User: My target is a SnoaL-like domain protein from Microbulbifer: MNKLCTFTLFLILGISVSAGAKTTSSINLESLVKAVNEAQNKAILATASINDLDKLFDMYTDNFVYVHEVYGGTYTRKELYGNAAKYITTKHYKLTEGRYKVLRILPGFGAAAVERLEVASGNIHLSVFEFEGNKVSKIIEYWE
The starting design is an 81-residue minibinder: SDEGFDRDEREILREFRRVARRARRAGLTAREFRRLLQRTARRLARAARSSEPEDPRAYSPQGMNVLIDLAVDGFERGEYD

Modelled complex:
């Protein structure tokens, strides 16, 4: 095969390889972060339901923890679920659009750094998501 | 306990109402008021840690977000005019 045929085939394979060159792990973490963000946003809307909350928490491990040192440290899966369920059933939530827009995701081994716009305030928030398989095991907040 | 949690929510909302009245007098926008409440919430959470509350859930990021959204909604609706 001449160099033009090889280059053309490599461009076709390159396009396919580029489209399929994203590793399952890289696409999985980026797609998973975006899906978690969408589920988090949905679960705190005025229209949020217990079903929305259950779908969100199905994306967390049984040992999931949330860490925000500014607000006093570590919160368990059970605490977060119980509070969120109370807020839904008592109609505390008022938002009509998502709280967070994902700006950037830096995936690593078993973790991703996630930069998000808090839409209503215009603040930029950094979080680190840790994973066990396809579920989030920890979220650590690095904003004040 | 749920009673302690509800008491803490009422206490935070009282402080947020004081801030809302000052923000209205100062002519702040809803976004500026939200940012001011976020600063107020952080101050209250730090103070609560020093008092070692039995049930800090109202002072959590989750709890403060809910109360800030409630207060900003009221501010946008004119509740502090």
């Amino acid at each position: 095969m001449n160099k033009l045929c090889t280059f053309t085939l490599f461009l076709i394979l390159g396009i396919s390889v580029s489209a399929g060159a994203k590793t399952t792990s890289s696409i999985n973490l980026e797609s998973l972060v975006k899906a978690v963000n969408e589920a988090q946003n949905k679960a705190i809307l005025a229209t949020a339901s217990i079903n929305d909350l259950d779908k969100l928490f199905d994306m967390y491990t049984d040992n999931f923890v949330y860490v925000h040192e500014v607000y006093g440290g570590t919160y368990t899966r059970k605490e977060l679920y119980g509070n969120a369920a109370k807020y839904i059933t008592t109609k505390h939530y008022k938002l009509t659009e998502g709280r967070y827009k994902v700006l950037r995701i830096l995936p690593g081994f078993g973790a991703a750094a996630v930069e998000r716009l808090e839409v209503a305030s215009g603040n930029i928030h950094l979080s680190v998501f840790e994973f066990e398989g396809n579920k989030v095991s920890k979220i650590i907040e690095y904003w004040e | 306990s749920d009673e302690g949690f509800d008491r803490d929510e009422r206490e935070i909302l009282r402080e947020f109402r004081r801030v809302a009245r000052r923000a209205r007098r100062a002519g702040l926008t809803a976004r500026e008021f939200r940012r001011l409440l976020q600063r107020t919430a952080r101050r209250l959470a730090r103070a609560a840690r020093s008092s070692e509350p039995e049930d800090p859930r109202a002072y959590s990021p989750q709890g403060m977000n809910v109360l800030i959204d409630l207060a900003v909604d009221g501010f946008e609706r004119g509740e502090y005019d």
How does it sit?

Reply: Binder helix 2 runs past target Val119 to Asn123, Tyr71 and Glu144. Helix 3 lies against target Tyr75, Leu80, Asn83, Tyr87 and His92 to Leu95, and the N-terminal loop reaches target Lys86. All structures and outcomes here are model predictions, untested by experiment. Each round is compared with the reference, the best design so far.

User: Binder Asp69 packs against target Leu95. How does p.Asp69Leu affect binding?

Reply: Very negatively, the model predicts. No reliable binding pose emerges, although leucine looks a natural partner for Leu95.

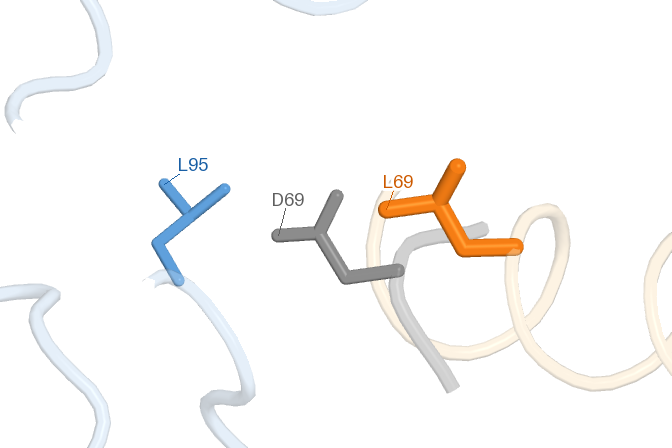
p.Asp69Leu beside target Leu95, with the old side chain gray, the new one orange and target residues blue. Each close-up shows one of several predicted models, with close polar atoms joined by dashes; the discussion ignores those that don't recur across predictions.

User: Does p.Asp69Thr, at the same contact, loosen the binder's hold?

Reply: Yes, the predicted hold is greatly reduced, and the pose is again uncertain. Aspartate's charge or shape may matter, though its contact with Leu95 doesn't explain why.

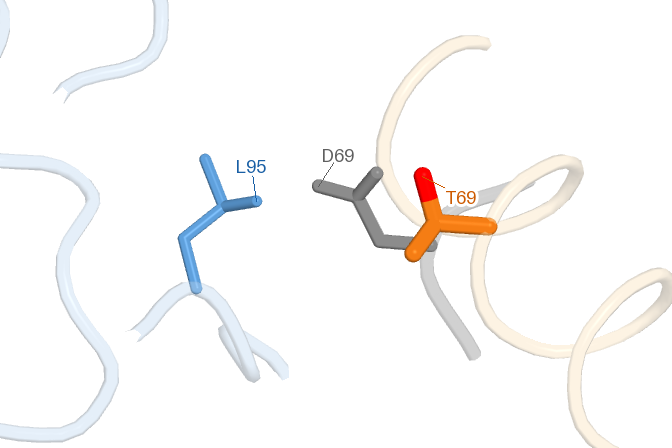
p.Asp69Thr beside target Leu95.

User: Binder Ala45, in helix 2, rests on target Tyr71. Does p.Ala45Gln make a weaker binder?

Reply: No, a stronger one in the prediction, and it becomes the reference. Gln45 still meets Tyr71, and its longer side chain may cover the ring better, outweighing lost binder contacts with target Val70 and Tyr66.

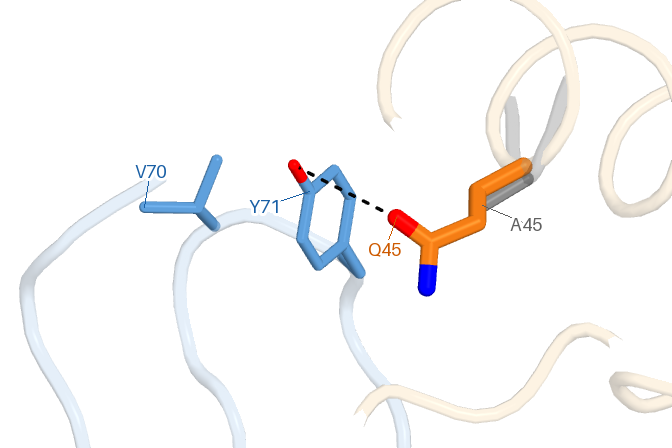
p.Ala45Gln with target Val70 and Tyr71.

User: Binder Glu3 has no steady contact, Gln62 hydrogen-bonds to target Asn83 and the Leu80 backbone, and Asn65 to target Arg99. What is your verdict on p.Glu3Ala/p.Gln62Glu/p.Asn65Asp?

Reply: A large predicted hindrance. Ala3 stays free, and Glu62 trades both bonds for one to target Tyr93. Asp65 forms a salt bridge with Arg99 but sits near the like-charged target Glu118. Lost bonds or repulsion could be responsible, but these mutations can't be judged separately.

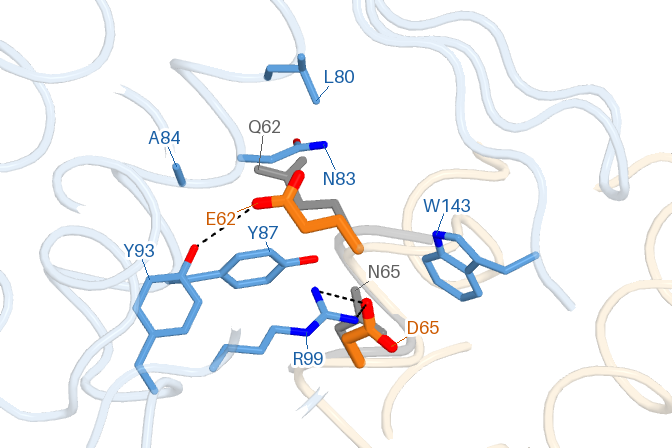
p.Gln62Glu/p.Asn65Asp amid target Leu80, Asn83, Tyr93 and Arg99.

User: In the reference, binder Asp6 and Arg42 form salt bridges with target Lys86 and Glu144 respectively, and Leu70 touches target His92 and Lys94. Does p.Asp6Glu/p.Arg42His/p.Leu70His help or hurt?

Reply: It is predicted to hurt badly. Glu6 loses its partner, His42 packs against target Tyr71, Trp143 and Glu144 without a salt bridge, and His70 keeps only Lys94. The lost charge pairs may contribute, but no single cause is isolated.

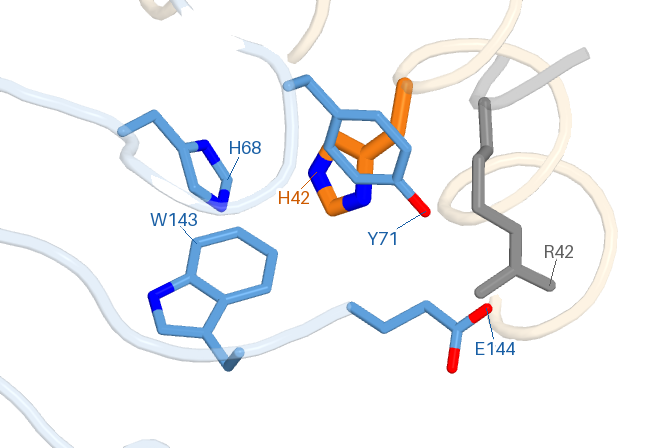
p.Arg42His with target Tyr71, Trp143 and Glu144.

User: Binder Arg14, in helix 1, has no steady target contact. Does p.Arg14Ala destabilize the association?

Reply: No, computed stability is about the same. Ala14 is also away from the interface, so the reference stands.

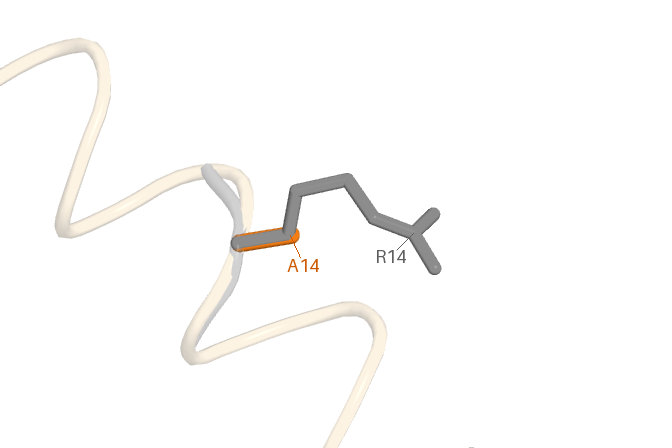
p.Arg14Ala, with no target residue close enough to draw.

User: Binder Ala30, in helix 2, also lacks a steady contact. What impact does p.Ala30Pro have?

Reply: A negligible one, most likely, on predicted binding. Pro30 stays clear of the target, and proline is probably tolerated this near the helix's start.

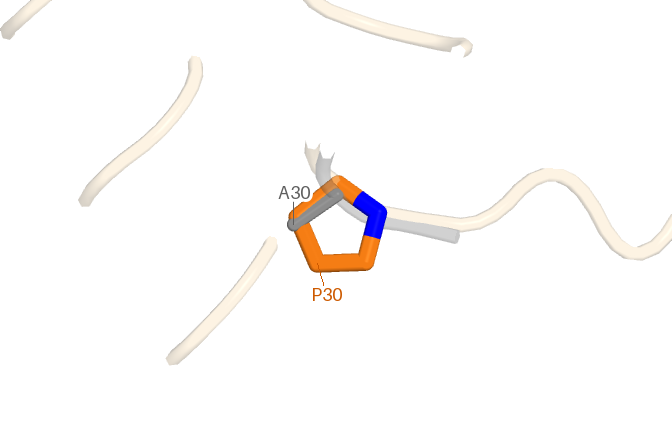
p.Ala30Pro, with no target residue near enough to show.

User: Binder Asp55 hydrogen-bonds to target Tyr75, Pro61 lies against target His68 and Tyr75, and Val66 against target Tyr87, His92 and Tyr93. Does p.Asp55Ile/p.Pro61Leu/p.Val66Ile reduce the hold?

Reply: Yes, the modelled hold is reduced. Ile55 only grazes the target, Leu61 shifts to target Tyr66 with a backbone bond to Tyr75, and Ile66 keeps valine's partners. Losing aspartate's bond or proline's rigidity might explain it, though neither is tested alone.

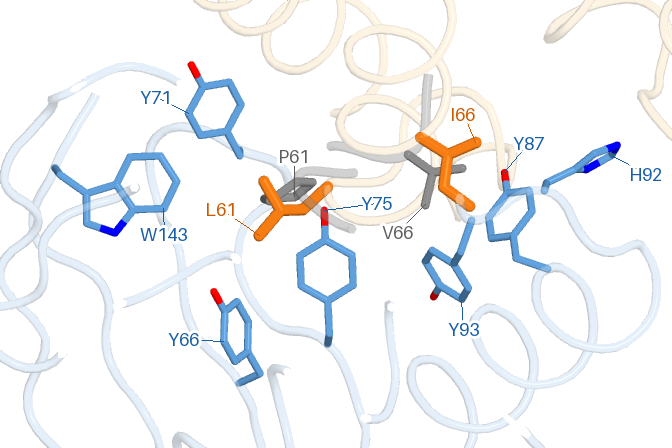
p.Pro61Leu/p.Val66Ile among target Tyr66, Tyr75, Tyr87, His92 and Tyr93.

User: Besides its hydrogen bonds, binder Gln62 packs against target Leu80 and Tyr87. Does p.Gln62Ala weaken binding?

Reply: Yes, predicted binding is far weaker, with no dependable pose. Alanine presumably lacks the reach and polar groups to replace the amide.

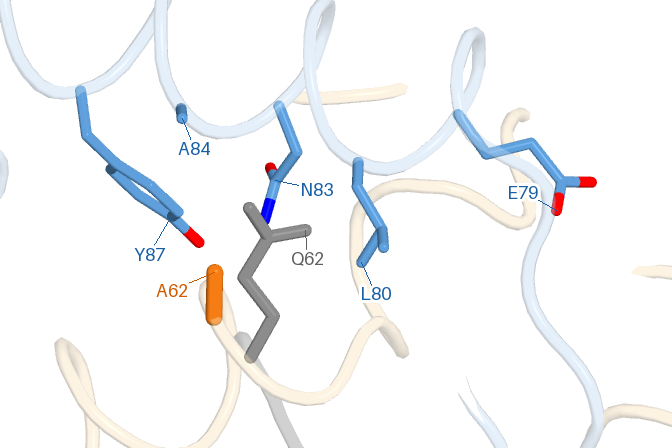
p.Gln62Ala near target Leu80, Asn83 and Tyr87.

User: Binder Arg35, in helix 2, touches target Ser121 and hydrogen-bonds to its backbone. Is p.Arg35Tyr a help or a hindrance?

Reply: Neither, really, in the model. Tyr35 makes no steady contact, suggesting that arginine's bond is dispensable.

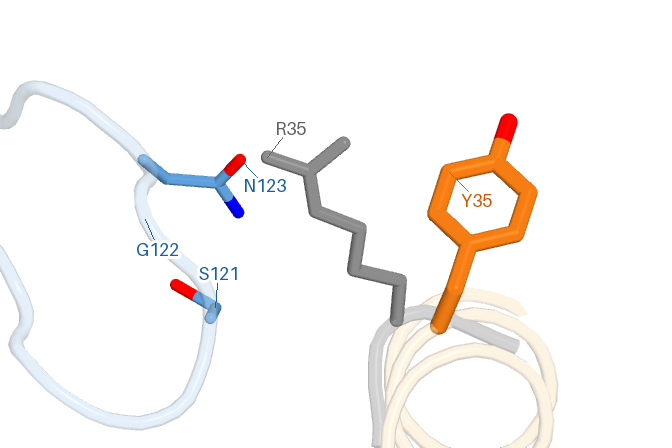
p.Arg35Tyr beside target Ser121, Gly122 and Asn123.

User: Back at binder Gln62, against target Leu80, Asn83 and Tyr87, does p.Gln62Phe help or hurt?

Reply: It is expected to hurt greatly, and the model finds no convincing pose. Small and bulky nonpolar replacements both fare poorly, as does the design containing glutamate, so the site appears to need the amide's hydrogen bonding.

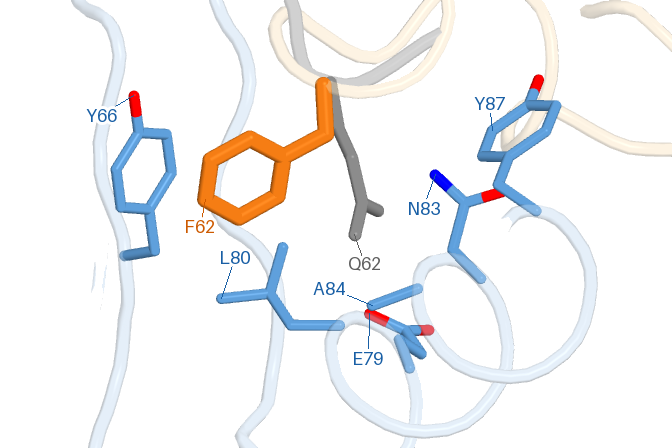
p.Gln62Phe amid target Leu80, Asn83 and Tyr87.

User: Binder Arg57, in the loop before helix 3, hydrogen-bonds to target Asn83. Does p.Arg57Trp make the complex less stable?

Reply: No, predicted stability hardly changes. Trp57 spreads across target Tyr75, Leu80, Asn83 and Tyr87, hydrogen-bonding to Tyr87. Meanwhile binder Phe5, Asp6 and Glu9 lose contacts, perhaps cancelling the gain.

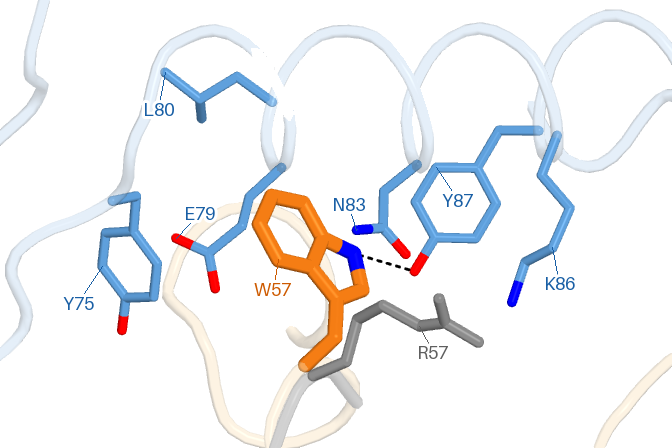
p.Arg57Trp against target Tyr75, Leu80, Asn83 and Tyr87.

User: Binder Ser60, in that same loop, leans on target Tyr75. How would you describe the impact of p.Ser60Pro?

Reply: Strongly negative, according to the prediction. Pro60 still touches Tyr75, but binder Gln62 loses both hydrogen bonds and its contact with target Tyr87. The constrained backbone probably pulls Gln62 out of place.

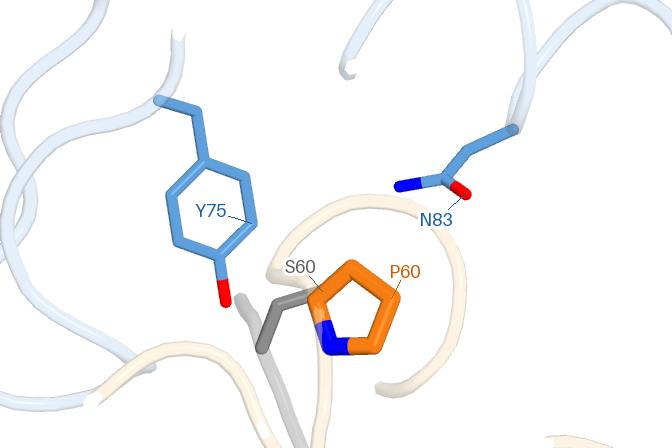
p.Ser60Pro with target Tyr75 and Asn83.

User: Binder Leu70, in helix 3, sits against target His92 and Lys94. Does p.Leu70Val loosen the hold?

Reply: No, the predicted hold becomes firmer, making this the reference. Val70 keeps Lys94, and binder Arg35 gains a hydrogen bond to target Asn123. A compact side chain may seat the helix better, though the contacts don't settle it.

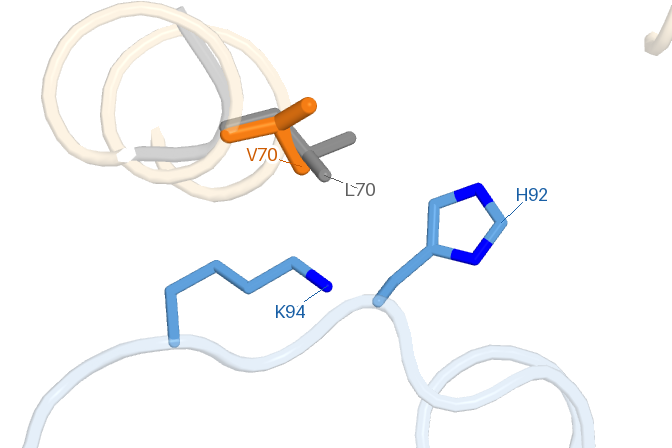
p.Leu70Val beside target His92 and Lys94.

User: Binder Phe5 packs against target Lys86 and Tyr87, Asp6 pairs with Lys86, and Gly63, in helix 3, brushes Tyr87. Does p.Phe5Leu/p.Asp6Ser/p.Gly63Ala give a weaker binder?

Reply: No, a stronger one is predicted, and it takes over as the reference. Leu5 moves to target His92, Ser6 has no steady partner, and Ala63 still just skims Tyr87. Binder Glu9 now pairs with Lys86 and hydrogen-bonds to Tyr87, and the Ser1 backbone bonds to His92, while Arg42 loses its salt bridge. The rearranged N-terminus or alanine's helix preference may help, but the credit can't be divided.

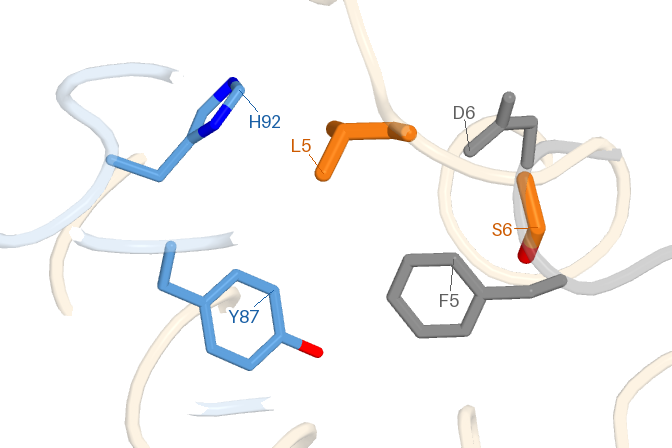
p.Phe5Leu/p.Asp6Ser near target Tyr87 and His92, with the old binder laid onto the new pose.

User: Binder Arg46, in helix 2, only grazes target Tyr71. What is your verdict on p.Arg46Glu?

Reply: Neither a help nor a hindrance to predicted binding, so the reference stays. Glu46 has no steady contact, and charge seems unimportant at this edge.

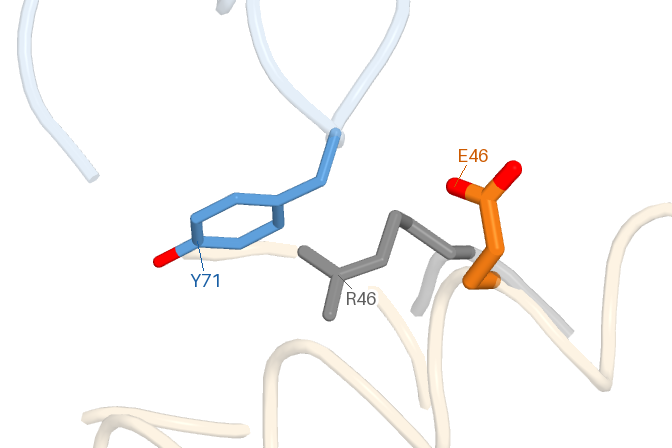
p.Arg46Glu near target Tyr71.

User: Which design is best overall?

Reply: The one carrying p.Phe5Leu/p.Asp6Ser/p.Ala45Gln/p.Gly63Ala/p.Leu70Val, predicted to be far better than the start, with a confidently modelled interface: SDEGLSRDEREILREFRRVARRARRAGLTAREFRRLLQRTARRLQRAARSSEPEDPRAYSPQAMNVLIDVAVDGFERGEYD

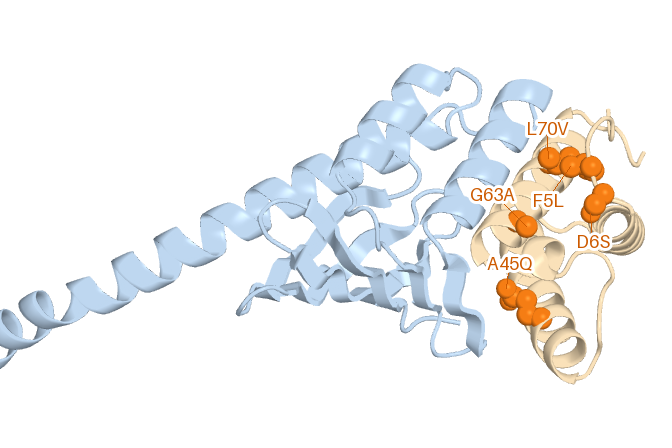
The final complex, with the target pale blue, the binder pale orange and side chains that differ from the start as orange spheres.

User: What does this target want from a binder?

Reply: The predictions favor a precisely seated helix 3, with Gln62 hydrogen-bonding to target Leu80 and Asn83, Asp69 beside target Leu95, and a compact Val70 against target Lys94. Binder Ser60, Pro61 and Val66 cover the target's aromatic residues. On helix 2, they favor Gln45 over alanine against target Tyr71, while Arg31 and Gln38 supply hydrogen bonds along target Glu118 to Asn123. At the N-terminus, the best design has Leu5 on target His92 and an acidic Glu9 facing target Lys86.

They disfavor nonpolar replacements for Gln62, leucine or threonine at binder position 69, and proline at 60. Binder positions 14, 30, 35, 46 and 57 tolerate the mutations tried, and extra contacts alone don't guarantee better predicted binding.